Design review of a minibinder against aspartate-semialdehyde dehydrogenase

The target is aspartate-semialdehyde dehydrogenase from Mycolicibacterium psychrotolerans.

Target sequence: MYVDEDSSPVRVALIGCTGLLGDVIASSLRAEPGLMVVASVPLLASDSDIAALDADIVVWNAADEQRIAEWLNGYVPTSRVLAITTDGQGAALWELIPHRIELGALSPQSLVETIRGARVGPS

Starting binder sequence: SNEELSEELREFLEYVRENYGEEQAELFREVLEHVSLSELRILYNFYKEDRDFLIEMMEEYAKRELGQ

Folding the sequences together gives this model.
């Protein structure tokens, strides 16, 4: 039985993953069943080229956080971005995923507490 | 750190020199000169876990980009 509930591969686009690093990343992804590299653009690609990327996740080397935010907000809101830091010491996953918290019956108190960011409780 | 990464790269090149010869070690040194510090940190993680894979990738890169 497959653990993968979706037979479609996860579509991956690469930004700024050129040269040796790009070869290594692409080869690693191609070795994994269920993943597909659908695009690769240089780091200095125009905003319009980046906006045209159609992928489930973008691997973005040396990422500018403002460009990531614009990508997630305006172009492909359901995509994720795996950002590699400019110093190469780490990575971060950026997501815009709806987060639903059940509040139960609404009262003036729970309304105010929720708006202030206080937890009402998981129920 | 930068100093730890430099030591690891030196060790890698010495391994290549001892096992593949001086010409290959110099070729790989040239390949690494085209790689930024941030990319070297990522590649170090791949080298640490799968040395043969990294060597294969560097050979293919050198053939394609440097004329071998």
């Amino acid at each position: 039985m497959y653990v993968d509930e979706d037979s479609s591969p996860v579509r991956v686009a690469l930004i700024g993953c050129t040269g040796l690093l790009g070869d290594v990343i692409a080869s690693s992804l191609r070795a994994e069943p269920g993943l597909m590299v659908v695009a690769s653009v240089p780091l200095l690609a125009s905003d319009s080229d980046i906006a045209a990327l159609d992928a489930d996740i973008v691997v973005w080397n040396a990422a500018d956080e403002q460009r990531i935010a614009e990508w997630l907000n305006g172009y492909v809101p359901t995509s994720r971005v795996l950002a590699i830091t400019t110093d190469g010491q780490g990575a971060a996953l950026w997501e815009l995923i709806p987060h639903r918290i059940e509040l139960g019956a609404l009262s003036p108190q729970s309304l105010v507490e929720t708006i202030r960011g206080a937890r009402v409780g998981p129920s | 750190s930068n100093e730890e990464l430099s030591e690891e790269l030196r060790e890698f090149l010495e391994y290549v020199r001892e096992n593949y010869g001086e010409e290959q070690a110099e070729l790989f040194r040239e390949v690494l000169e085209h790689v930024s510090l941030s990319e070297l940190r990522i590649l170090y993680n791949f080298y640490k876990e799968d040395r043969d894979f990294l060597i294969e990738m560097m050979e293919e890169y050198a053939k394609r980009e440097l004329g071998q």

All structures here are predictions, and every effect on binding is judged from a computed interface rather than measured.

The first design makes the binder mutations Glu8Val and Met58Val and ranks higher than the start, becoming the working design. Val58, in helix 4, keeps methionine's contact with target Leu20, although the binder's Val35 loosens against that leucine. Position 8 has no stable target contact before or after. A shorter hydrophobic side chain appears sufficient at 58, but neither mutation can be credited alone.

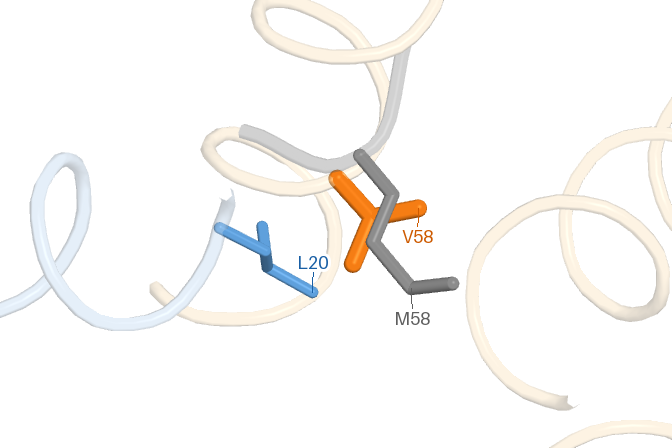
Met58Val beside target Leu20, with the old side chain gray, the new one orange and target residues blue. Dashes in these pictures mark polar contacts in a single prediction; the description keeps to bonds found in a majority of the models.

Leu54Ile with Tyr61Ile ranks lower and is dropped. In helix 4, Leu54 only grazes target Val24, while Tyr61 lies against target Gly19 and Leu20. The variant cannot be placed reliably, so losing the ring's broad contact is only a possible cause.

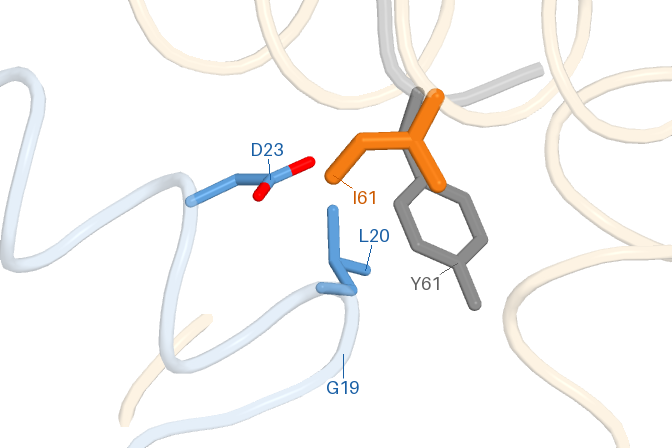
Tyr61Ile near target Gly19, Leu20 and Asp23, with the variant overlaid on the earlier pose.

Ile42Trp ranks lower than the working design. Ile42, in helix 3, nestles among target Leu21, Ile84 and Gly88. Tryptophan is also hydrophobic but may be too bulky here, though its modelled position is uncertain.

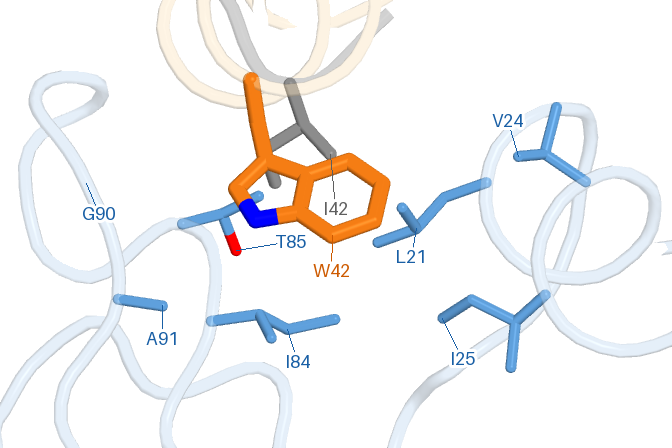
Ile42Trp among target Leu21, Val24, Ile25, Ile84, Thr85, Gly90 and Ala91.

With Tyr61Leu, the design ranks far lower. The prediction no longer settles on a binding arrangement. This mutation isolates the tyrosine, and suggests that a branched aliphatic side chain cannot replace its flat ring over target Gly19 and Leu20.

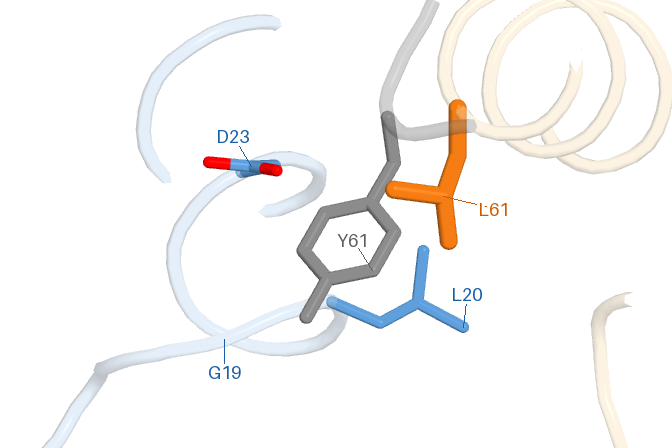
Tyr61Leu near target Gly19, Leu20 and Asp23.

Ile42Arg also ranks far lower. Its placement is unreliable, but a long, charged side chain would be costly to bury beside target Leu21 and Ile84. Together with the tryptophan result, this points to a site that prefers something compact and nonpolar.

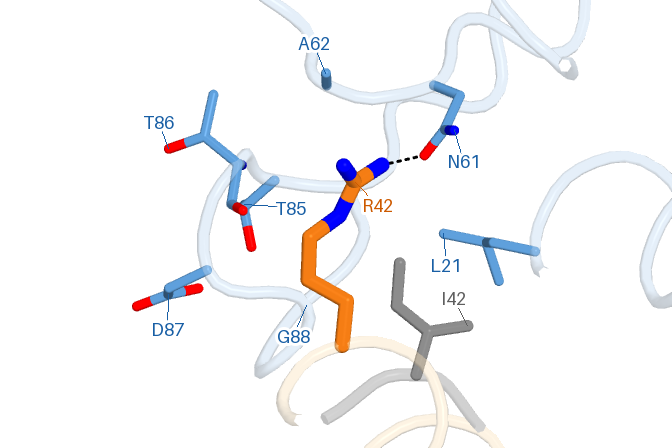
Ile42Arg among target Leu21, Asn61, Ala62 and Thr85 through Gly88.

Combining Glu39Asp and Phe53Val leaves the ranking about level, and the pair is not kept. In helix 3, Asp39 retains glutamate's contact with target Leu21 and adds a hydrogen bond to target Asn61. In helix 4, Val53 loses the contacts phenylalanine makes with target Val24 and Ser27. A gain and a loss may be cancelling.

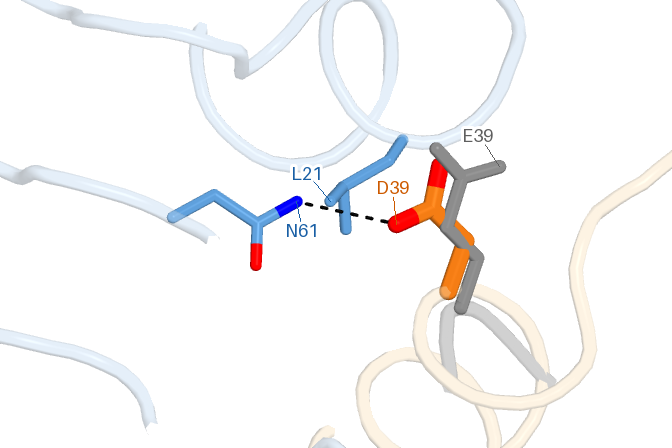
Glu39Asp beside target Leu21 and Asn61.

The design carrying Val31Met and Arg41Gln ranks far lower. Val31, in helix 2, only brushes target Leu20, whereas Arg41, in helix 3, hydrogen-bonds to the backbone of target Asp87 and rests against Gln89. Glutamine's shorter reach could forfeit that bond, but the variant has no dependable pose and methionine may also contribute.

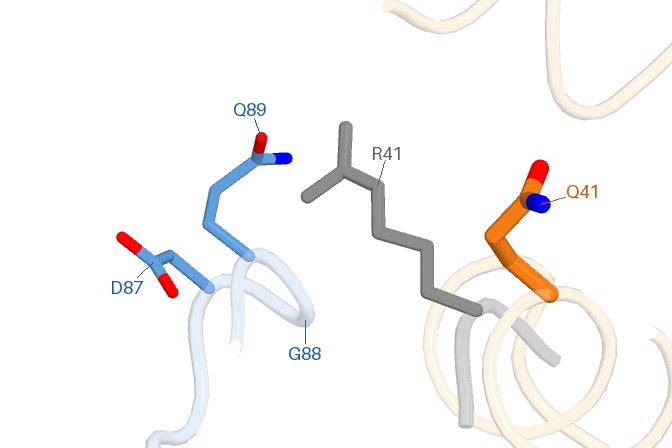
Arg41Gln near target Asp87, Gly88 and Gln89.

Glu39Arg and Arg64Glu, both charge reversals, together rank far lower. Glu39 sits against target Leu21, and Arg64, in helix 4, forms a salt bridge with target Asp23. Glutamate at 64 would be expected to repel that aspartate, although the uncertain structure leaves each mutation's share unknown.

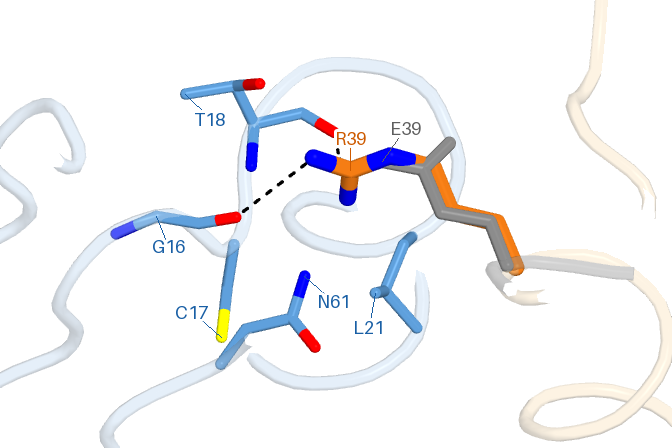
Glu39Arg near target Gly16, Cys17, Thr18, Leu21 and Asn61.

Val35Ile plus Glu39Ala ranks lower. Loop residue 35 still only skims target Leu20, and Ala39 still meets target Leu21, but the binder's Phe53 loses contact with target Val24. That distant change hints at a shift in how the binder sits, which cannot be assigned to either mutation.

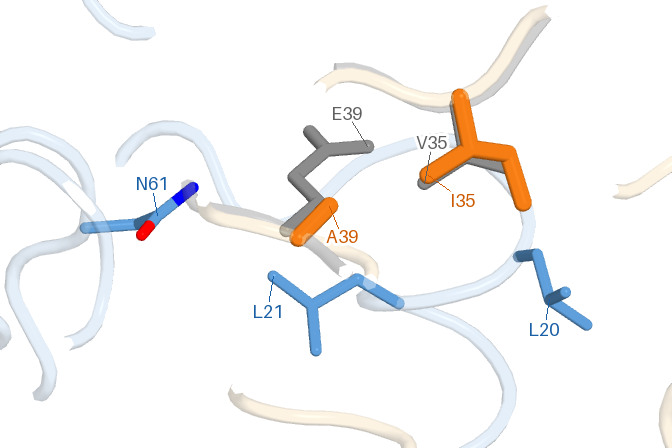
Glu39Ala and Val35Ile with target Leu20, Leu21 and Asn61.

The design with Ser38Asn ranks lower. Ser38, in helix 3, lies against the target loop at Asp87. Asparagine trades that contact for a hydrogen bond to the backbone of target Thr86, so a new bond is not enough here, perhaps because the larger side chain crowds the loop.

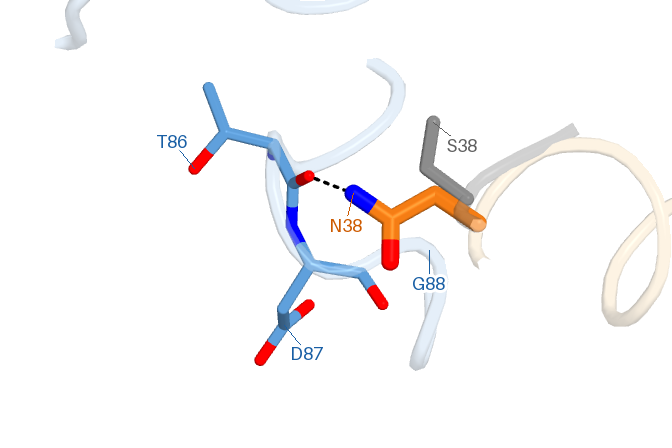
Ser38Asn beside target Thr86, Asp87 and Gly88.

Tyr15Arg with Gln24Met ranks higher, and both enter the working design. These binder positions, in helices 1 and 2, make no lasting contact with the target before or after mutation. The contacts do not explain the gain.

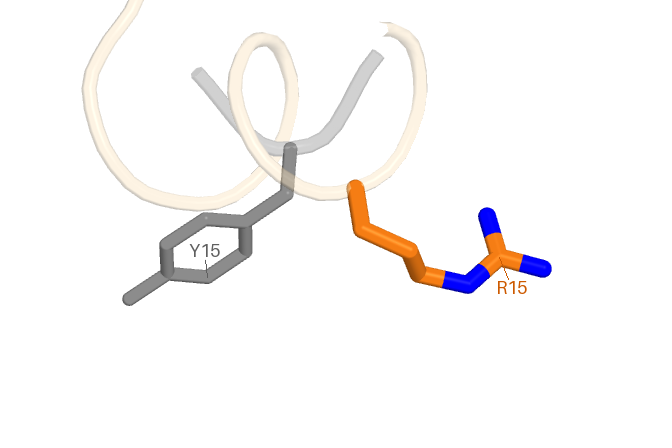
Tyr15Arg, with the old binder overlaid on the new pose and no target residue close enough to draw.

Ser38Gly ranks higher and is carried forward. In the preceding working design, serine hydrogen-bonds to the backbone of target Thr85 and Gly88 and contacts Asp87. Glycine gives up those bonds and only lightly meets target Thr86, Asp87 and Gly88. Given the asparagine result, room for this loop may matter more than bonding to it.

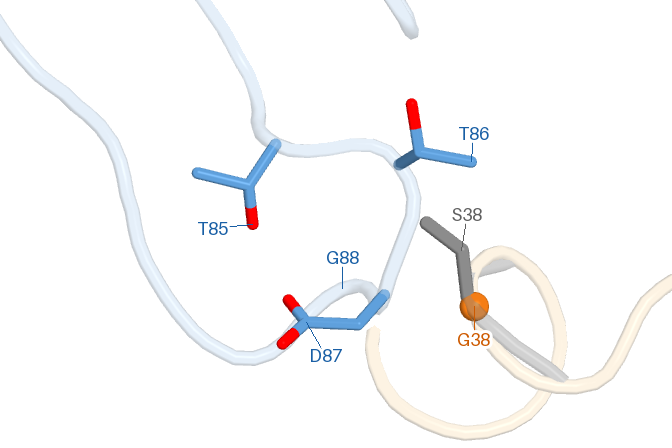
Ser38Gly beside target Thr85, Thr86, Asp87 and Gly88.

Ile42Val makes no appreciable difference to the ranking, so isoleucine stays. Valine preserves the contacts with target Leu21 and Gly88, and the binder's Arg41 now also reaches Gly88. The site appears to tolerate a slightly smaller hydrophobic residue.

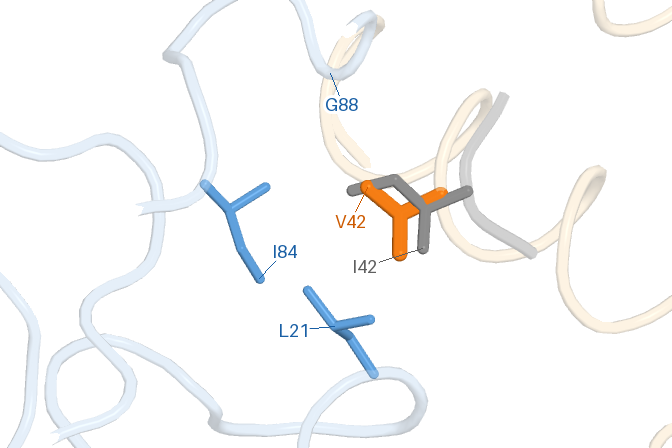
Ile42Val among target Leu21, Ile84 and Gly88.

The ranking is essentially unchanged by Ile55Val, which is not adopted. Neither side chain at this helix 4 position engages the target consistently, which fits the neutral result.

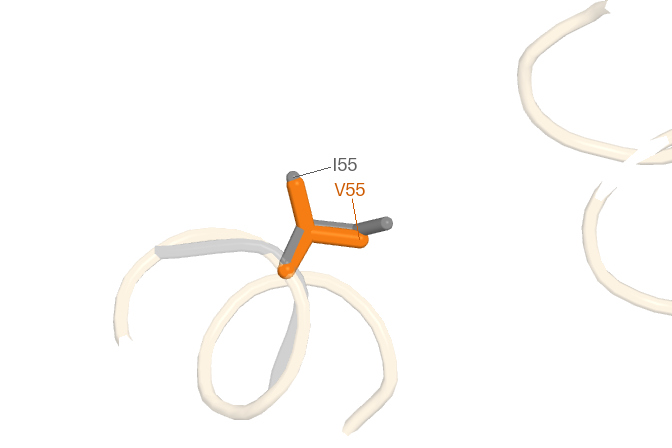
Ile55Val, with no target residue close enough to draw.

Leu54Met ranks about level with the working design, and leucine is retained. Flexible methionine turns a glancing contact with target Val24 into a fuller one, but that brings no clear benefit to predicted binding.

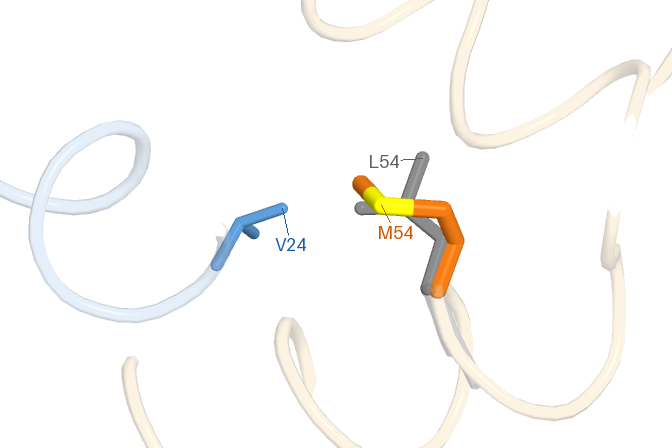
Leu54Met beside target Val24.

Gly38Ala together with Ile42Val ranks lower. Ala38 presses against target Asp87, while Val42 keeps target Leu21 but loses Gly88, which the binder's Arg41 picks up. Because Ile42Val alone is neutral on this working design, the added methyl group at 38 is the likelier cause, again suggesting little room beside the loop.

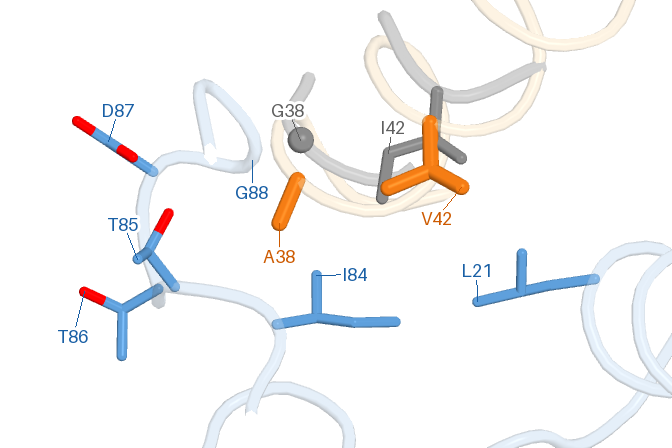
Ile42Val and Gly38Ala with target Leu21 and Ile84 through Gly88.

On its own, Glu39Asp ranks higher and joins the working design. Aspartate again keeps the contact with target Leu21 and gains the hydrogen bond to target Asn61, probably because its shorter side chain positions the carboxylate better. This suggests that Phe53Val masked the benefit earlier, although the rest of the binder has changed since then.

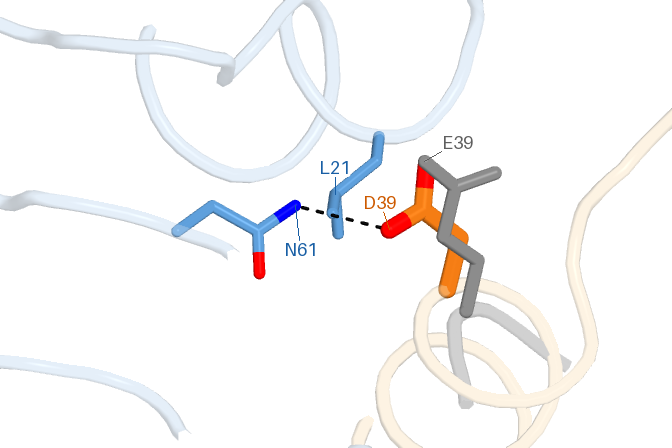
Glu39Asp with target Leu21 and Asn61.

Phe53Tyr with Tyr61Lys ranks far lower and is set aside. Phe53 covers target Val24 and Ser27, and Tyr61 covers target Gly19 and Leu20. No trustworthy pose emerges. Loss of the ring at 61 would fit the leucine result, but the added hydroxyl at 53 cannot be judged separately.

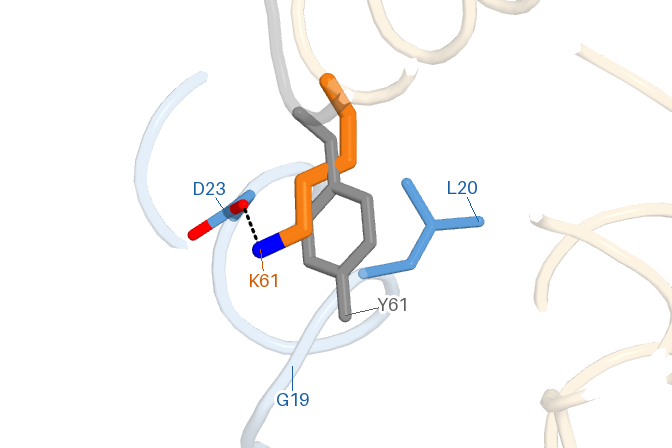
Tyr61Lys near target Gly19, Leu20 and Asp23.

The best design overall carries Glu8Val, Tyr15Arg, Gln24Met, Ser38Gly, Glu39Asp and Met58Val. It ranks far higher than the start, and its interface is predicted with confidence.

Final binder sequence: SNEELSEVLREFLERVRENYGEEMAELFREVLEHVSLGDLRILYNFYKEDRDFLIEMVEEYAKRELGQ

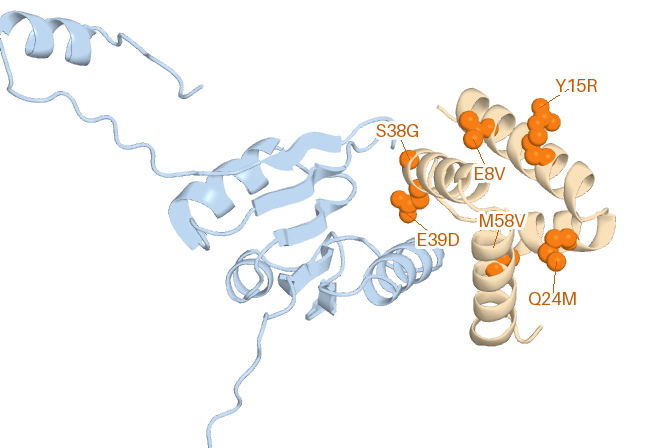
The whole final complex, with the target pale blue, the binder pale orange and side chains that differ from the start as orange spheres.

The predictions favor a hydrophobic face on binder helices 3 and 4 covering target Leu20, Leu21 and Val24. Binder Leu43 meets all three, Phe46, Phe53, Leu54 and Met57 gather around Val24, and Val58 meets Leu20. Position 42 suits isoleucine or valine, while tryptophan and arginine are disfavored. Tyrosine is preferred at 61, over target Gly19 and Leu20, as every design replacing it ranks lower. Phenylalanine at 53 also looks worth keeping, on less direct evidence.

Around that face, the predictions favor glycine at binder position 38, beside the target loop, and aspartate at 39 to hydrogen-bond with target Asn61. They also support keeping Arg41 for the backbone of target Asp87 and Arg64 for the salt bridge with target Asp23, though each is changed only alongside another mutation. The changes to avoid are added bulk at 38, bulk or charge at 42, loss of the ring at 61, and reversing the charges at 39 and 64 together.